# Designing a nanobody against a GGDEF domain-containing protein

Our target was a GGDEF domain-containing protein from Halarsenatibacter silvermanii.

Target sequence: MADIGKDIETSAEKSTEKLNKSGKDKLKTALSMEINRSMRADLSFTLMKIYLPQNLEQEEMRSVKDNITGKIRSIDQIYFLAENIYAFLLPLTDLEGSEVFLDKMKTIVEDNTSLEKESVEREFIIFPQDVVEEDNASPQKQSEYREKMIENIDLE

Starting nanobody, numbered sequentially along the chain: QVQLQESGGGLVQPGGSLRLSCIASGRTSTLNRMGWFRQVPGKERTFVSGIRLGIGKTYYVNSVKGRFTISRDRAKNTVYLQMNSLKPEDTAVYYCAAGRGRSSPDYWGQGTQVTVSS

The two are predicted to dock like this:
Amino acid sequence: MADIGKDIETSAEKSTEKLNKSGKDKLKTALSMEINRSMRADLSFTLMKIYLPQNLEQEEMRSVKDNITGKIRSIDQIYFLAENIYAFLLPLTDLEGSEVFLDKMKTIVEDNTSLEKESVEREFIIFPQDVVEEDNASPQKQSEYREKMIENIDLE
Amino acid sequence: QVQLQESGGGLVQPGGSLRLSCIASGRTSTLNRMGWFRQVPGKERTFVSGIRLGIGKTYYVNSVKGRFTISRDRAKNTVYLQMNSLKPEDTAVYYCAAGRGRSSPDYWGQGTQVTVSS
Repeated sequence: MADIGKDIETSAEKSTEKLNKSGKDKLKTALSMEINRSMRADLSFTLMKIYLPQNLEQEEMRSVKDNITGKIRSIDQIYFLAENIYAFLLPLTDLEGSEVFLDKMKTIVEDNTSLEKESVEREFIIFPQDVVEEDNASPQKQSEYREKMIENIDLE
Repeated sequence: QVQLQESGGGLVQPGGSLRLSCIASGRTSTLNRMGWFRQVPGKERTFVSGIRLGIGKTYYVNSVKGRFTISRDRAKNTVYLQMNSLKPEDTAVYYCAAGRGRSSPDYWGQGTQVTVSS
């Protein structure tokens, strides 16, 4: 058990460093998969970006990153789009869940930095609520939904 | 669950200025964007200016670039539109809009009339 946990942690650290340059592409792929899964299950998921002020000390940034990574669910995915920009893919998360998650992230930032919760900026988009205009999501429109989510949260 | 209240409209002469305000209340933490649309009687509402609340990036329709400036006061949940060098073609009802998506605002204000006339 400890060896598996250690191996996973070490691998994630190396992947995070490489993904800082291609994290957007990895996130876009994961987004397509989550759209498919959510359509099949008739469930919601949230794509969220969180922005921290760029003037944080390196130690504070590392503390926030470590605490966030340690407190997300095992089904959640985190992507580092820039030093101060985190993206989250949150399965099984509707509007109310998004608000709960956001408050949790703001609390982590407040507890680990000199920042107040109001310093944490965010944008999020919810599938299907924010991208599907018809009564039910259409599998034939999967690419359209993906592009709407990418565009609406500026993942280009 | 979000309410938007505009103010600041009125009658001005060509070349004049007005500053519109929009106060958001309610579940404002669910908003990604706020902005302004305008509508001339008999026509559809058209985009004027917008701001992404997370990073402050601003957007303008070409006809108002250099004349209009959108800004925000985070503490007051308020977005402003400074309208300078007003022209008769800027006459319209101006609506505050807000939401998460880029092209389909979820919430609208009641509108404020701007009239630019000699």

Every structure and binding outcome here was computed, and none was measured in an experiment.

## Step 1: Ser29Phe, Gly54Pro, Ile55Thr

We began with Ser29Phe in CDR1, plus Gly54Pro and Ile55Thr in CDR2. Predicted binding was stronger, and this became the baseline.

Ser29 had offered only a backbone hydrogen bond to target Arg122. Phenylalanine kept that bond and laid its ring against target Leu95, Glu99, Leu102 and Phe124, a largely hydrophobic patch. Where glycine had hardly made contact, Pro54 rested on target Tyr51, Arg122 and Glu123, while Thr55 met Tyr51 as isoleucine had. The extra packing probably helped, though we could not divide the credit.

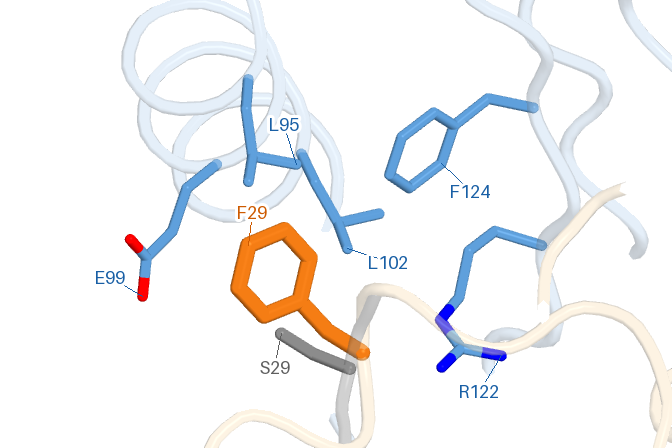
Ser29Phe beside target Leu95, Glu99, Leu102, Arg122 and Phe124, with the old side chain gray, the new one orange and target residues blue. Each close-up shows one of several predicted models, with close polar atoms joined by dashes; some don't hold up in repeat predictions, and the text doesn't count them.

## Step 2: Phe29Met, Arg33Leu, Leu53Ala

Next came Phe29Met and Arg33Leu in CDR1, with Leu53Ala in CDR2. The variant scored far below the baseline.

Of the ring's four packing partners, flexible methionine retained only target Glu99. Leucine could not replace the hydrogen bond from Arg33 to the backbone of target Asn152, and position 53 stayed peripheral. The binder's Arg52 also traded its bonds to target Tyr51 and Asp154 for one to Asn152, so several losses may have added up.

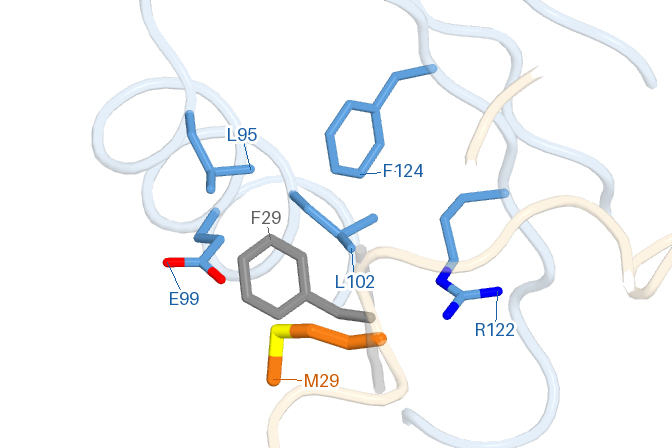
Phe29Met with target Leu95, Glu99, Leu102, Arg122 and Phe124.

## Step 3: Phe29Tyr, Arg102Leu

This step paired Phe29Tyr with Arg102Leu in CDR3, and the predicted effect was negative.

Tyrosine adds just a hydroxyl. It gained a hydrogen bond to target Glu99, but the ring left Leu95, Leu102 and Phe124. Meanwhile, the binder's Arg102 had lain against target Glu151 and Asn152, whereas leucine found no lasting partner. The new polar contact apparently did not repay these losses.

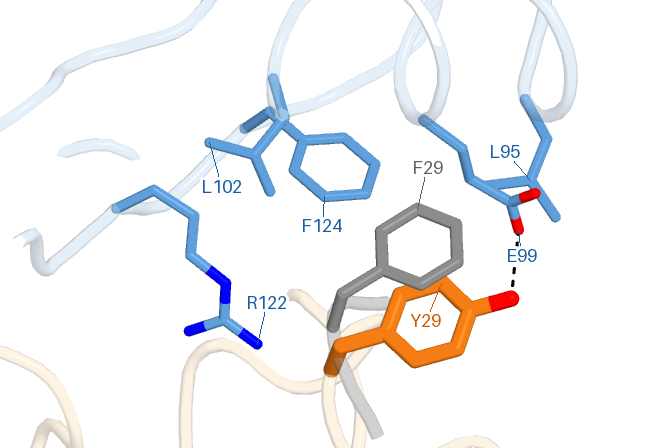
Phe29Tyr with target Leu95, Glu99, Leu102, Arg122 and Phe124.

## Step 4: Phe29Val, Leu31Tyr, Arg33Ser

With Phe29Val, Leu31Tyr and Arg33Ser, all in CDR1, the nanobody was expected to be a weaker binder.

Valine is hydrophobic but short, and it packed only against target Leu102. Tyr31 added a backbone hydrogen bond to target Arg122, which leucine had merely grazed, but Ser33 lost the bond to target Asn152. Reach seemed to matter at both 29 and 33.

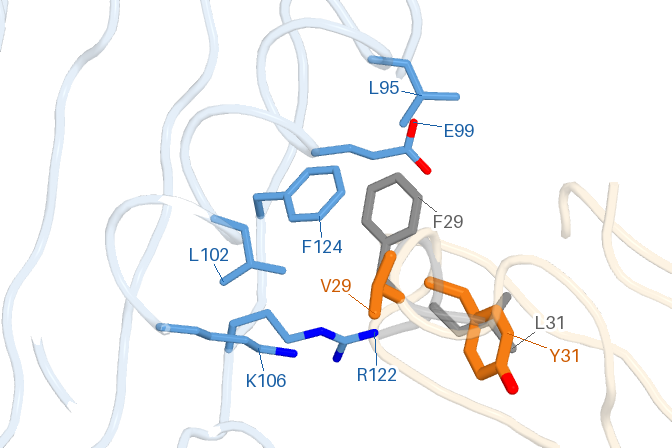
Phe29Val and Leu31Tyr with target Leu95, Glu99, Leu102, Lys106, Arg122 and Phe124.

## Step 5: Gly101Val, Arg102Met

In CDR3, Gly101Val and Arg102Met were together predicted to be advantageous, and we carried both forward.

Glycine had only brushed target Asn152, while valine supplied a side chain that packed against both Asn152 and Asp130. Methionine gave up most of the arginine's contact with target Glu151 and Asn152. That made valine the likelier contributor, although neither mutation was tried alone.

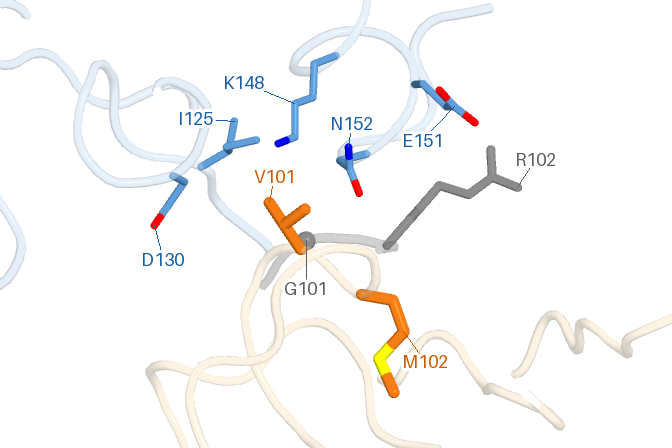
Gly101Val and Arg102Met near target Ile125, Asp130, Lys148, Glu151 and Asn152.

## Step 6: Phe29Asp, Pro54Gly, Val101Leu

We then had Phe29Asp, Pro54Gly and Val101Leu, one in each CDR. Predicted binding was weaker than the baseline's.

Aspartate formed salt bridges with target Lys106 and Arg122, but of the hydrophobic patch it kept only Leu102. Gly54 gave back the proline's packing, and Leu101 held target Asn152 while losing Asp130. Two new salt bridges, it seemed, could not offset thinner packing in three places.

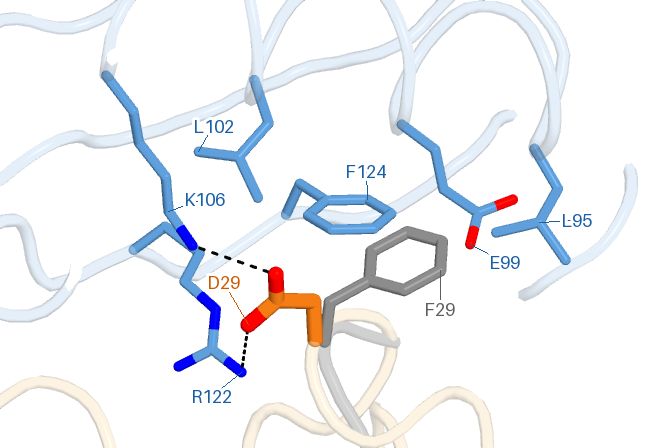
Phe29Asp with target Leu95, Glu99, Leu102, Lys106, Arg122 and Phe124.

## Step 7: Phe29Gln, Asn32Leu

Within CDR1, Phe29Gln came with Asn32Leu, and the predicted effect was strongly negative.

No reliable complex emerged, so we could reason only from what was removed. Besides the ring at 29, we lost Asn32, which had leaned on target Glu123 and hydrogen-bonded to the backbone of Phe124. A leucine side chain cannot make that bond.

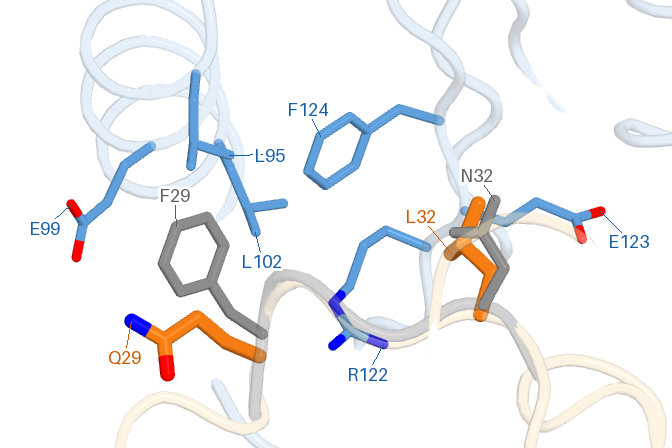
Phe29Gln and Asn32Leu laid onto the baseline pose, near target Leu95, Leu102, Arg122, Glu123 and Phe124.

## Step 8: Phe29Tyr, Asn32Glu

The same positions took Phe29Tyr and Asn32Glu. This design was expected to be a much weaker binder.

Again its placement was uncertain. Tyr29 had allowed a defined complex in step 3, which cast suspicion on Glu32. Glutamate lacks asparagine's amide donor and would bring a negative charge close to target Glu123.

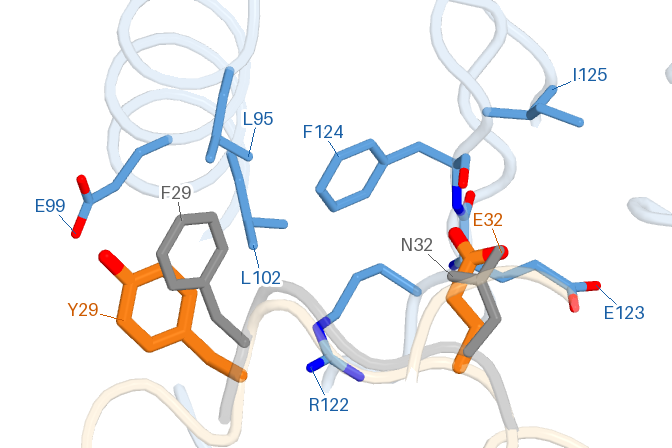
Phe29Tyr and Asn32Glu laid onto the baseline pose, near target Glu99, Arg122, Glu123, Phe124 and Ile125.

## Step 9: Asn32Ile, Ser103Trp

Asn32Ile in CDR1, combined with Ser103Trp in CDR3, scored below the baseline.

Isoleucine packed against target Glu123 and Phe124 but lost the hydrogen bond. Serine had only skimmed target Lys148, whereas the bulky tryptophan met target Ile4, Gly5 and Ile8. The whole nanobody shifted, and its Arg52 let go of target Tyr51 and Asp154. The new hydrophobic contacts may have come at the expense of established polar ones.

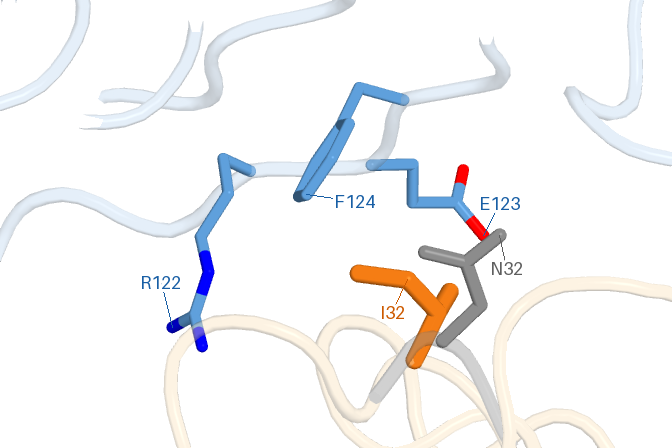
Asn32Ile near target Arg122, Glu123 and Phe124, with the old binder laid onto the new pose.

## Step 10: Arg52Leu, Leu53Phe

In CDR2, the pair Arg52Leu and Leu53Phe was predicted to be damaging.

Despite sitting near the positive target Lys49, Arg52 had formed salt bridges with Glu123 and Asp154 and a hydrogen bond with Tyr51. Uncharged leucine made none of these. Phe53, like the leucine before it, scarcely reached target Glu121, so the lost arginine was the more plausible cause.

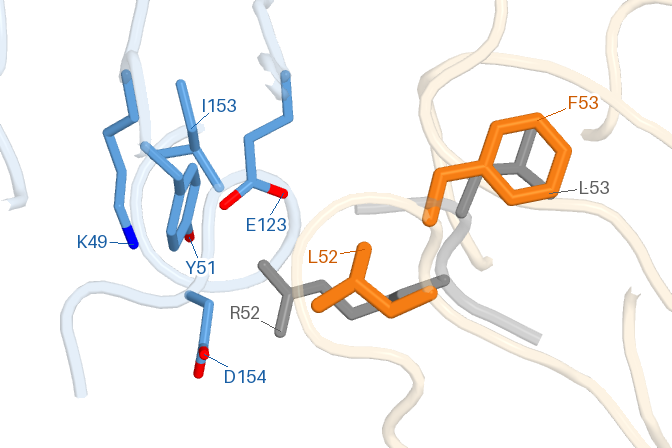
Arg52Leu and Leu53Phe near target Lys49, Tyr51, Glu123, Ile153 and Asp154.

## Step 11: Leu31Gly, Arg100Lys

With Leu31Gly in CDR1 and Arg100Lys in CDR3, predicted binding was far weaker.

There was no dependable arrangement to inspect. Arg100 had packed against target Phe124 and formed a salt bridge with Asp130; lysine keeps the charge but lacks the flat guanidinium group. Leu31 had made little target contact, though glycine there might have loosened CDR1.

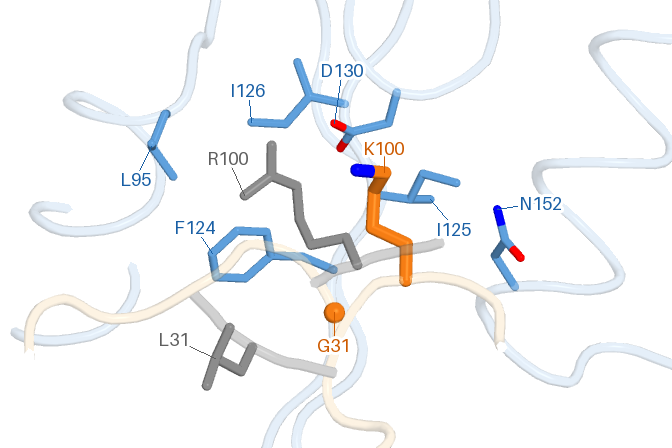
Arg100Lys and Leu31Gly near target Leu95, Phe124, Ile125, Ile126, Asp130 and Asn152.

## Step 12: Leu53Lys, Thr55Ala

Back in CDR2, Leu53Lys with Thr55Ala had a strongly negative predicted effect.

Leucine had been nearly a bystander, but lysine placed a positive charge near target Arg122. Alanine lost the threonine's contact with target Tyr51. Repulsion, lost packing or both could have been responsible.

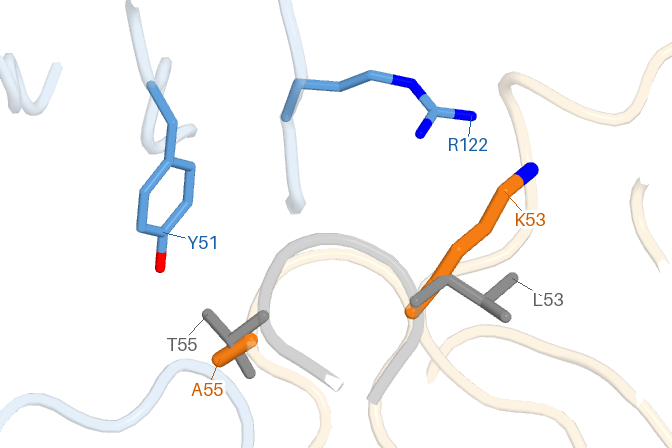
Leu53Lys and Thr55Ala beside target Tyr51 and Arg122.

## Step 13: Asn32His, Pro54Ala, Ser104Ala

Asn32His, Pro54Ala and Ser104Ala touched all three CDRs, and the resulting design scored below the baseline.

Histidine preserved the hydrogen bond to target Phe124 and added one to the backbone of Asn152. Ala54 still packed, exchanging target Arg122 for Glu121, and position 104 remained out of contact. These local changes did not explain the outcome. Elsewhere, though, the binder's framework Arg74 lost contacts and approached the like-charged target Arg122, and its Arg100 stopped packing against Asp130.

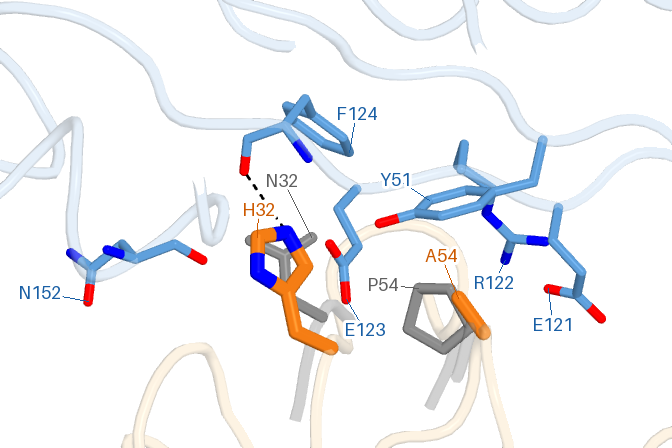
Pro54Ala and Asn32His with target Tyr51, Glu121, Arg122, Glu123, Phe124 and Asn152.

## Step 14: Arg100Lys, Val101Thr

The neighboring CDR3 mutations Arg100Lys and Val101Thr were predicted to be highly damaging.

Lysine kept the salt bridge to target Asp130 and the packing against Phe124, and even reached Ile125. Threonine, shaped like valine but more polar, held Asn152 and lost Asp130, while the binder's Phe29 slipped off target Leu102. These modest changes hardly accounted for so large a drop, but both Lys100 designs had now fared poorly.

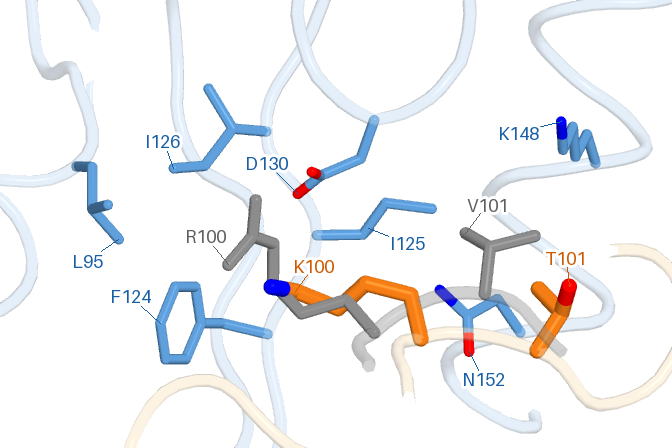
Arg100Lys and Val101Thr near target Phe124, Ile125, Asp130, Lys148 and Asn152.

## Step 15: Leu31Gly, Arg52Asp

Leu31Gly in CDR1 and Arg52Asp in CDR2 gave what was expected to be a far weaker binder.

The complex could not be modelled with confidence. Aspartate reversed the charge facing target Glu123 and Asp154, presumably turning attraction into repulsion. Yet both Gly31 designs had lacked a reliable pose, so we could not blame the charge alone.

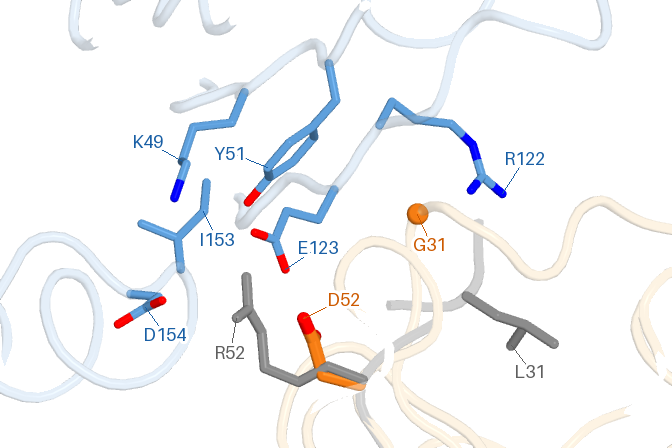
Arg52Asp and Leu31Gly laid onto the baseline pose, near target Lys49, Tyr51, Arg122, Glu123 and Asp154.

## Step 16: Arg33Tyr, Pro54Val

Arg33Tyr in CDR1 came with Pro54Val in CDR2. The predicted effect was positive, and both joined the baseline.

Unlike leucine and serine earlier, tyrosine preserved the hydrogen bond to the backbone of target Asn152, and it added packing against that residue. Valine kept proline's contacts with target Tyr51 and Glu123 and swapped Arg122 for Glu121. Either mutation could have contributed, even as the binder's Phe29 lost touch with target Leu95.

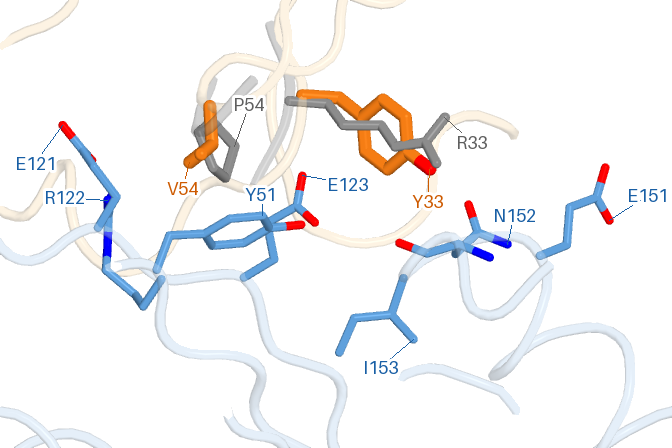
Pro54Val and Arg33Tyr with target Tyr51, Glu121, Glu123, Glu151 and Asn152.

## What this target wants from a binder

The best design came from step 16 and carried Ser29Phe, Arg33Tyr, Gly54Val, Ile55Thr, Gly101Val and Arg102Met. Its modelled interface was confident, and its predicted binding was far stronger than the starting nanobody's.

Final sequence: QVQLQESGGGLVQPGGSLRLSCIASGRTFTLNYMGWFRQVPGKERTFVSGIRLVTGKTYYVNSVKGRFTISRDRAKNTVYLQMNSLKPEDTAVYYCAAGRVMSSPDYWGQGTQVTVSS

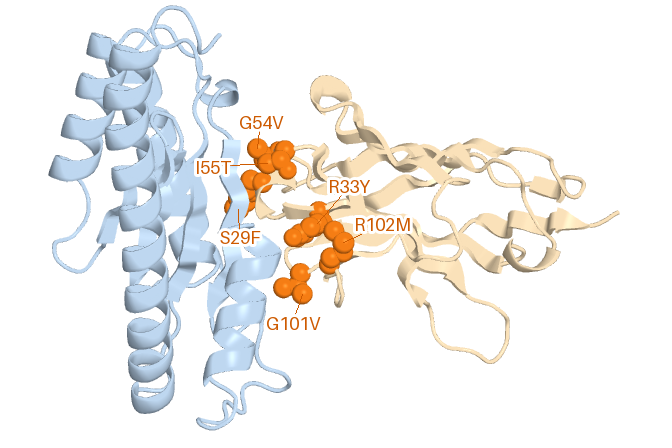
The final complex, with the target pale blue, the binder pale orange and side chains that differ from the start shown as orange spheres.

Because mutations always came in groups, the preferences at single positions are inferences. The predictions favor a binder that grips the target strand from Glu121 to Phe124, using backbone hydrogen bonds from binder positions 28 and 29 and the amide of Asn32. They favor phenylalanine at 29, against target Glu99 and Phe124, and at 33 a long hydrogen-bond donor such as tyrosine that reaches target Asn152.

They also favor arginines facing the target's acids: binder position 27 at Glu99, 52 at Glu123 and Asp154, 74 at Glu121, and 100 at Asp130, although 27 and 74 were never varied. Compact side chains complete the fit, with the binder's Val54 and Thr55 on target Tyr51, and its Val101 against Asp130 and Asn152.

The predictions argue against replacing the binder's Phe29, Asn32 or Arg52, and against glycine at 31, lysine at 100, or a positive charge at 53 beside target Arg122. An extra salt bridge or hydrogen bond was not enough when existing packing was lost along with it.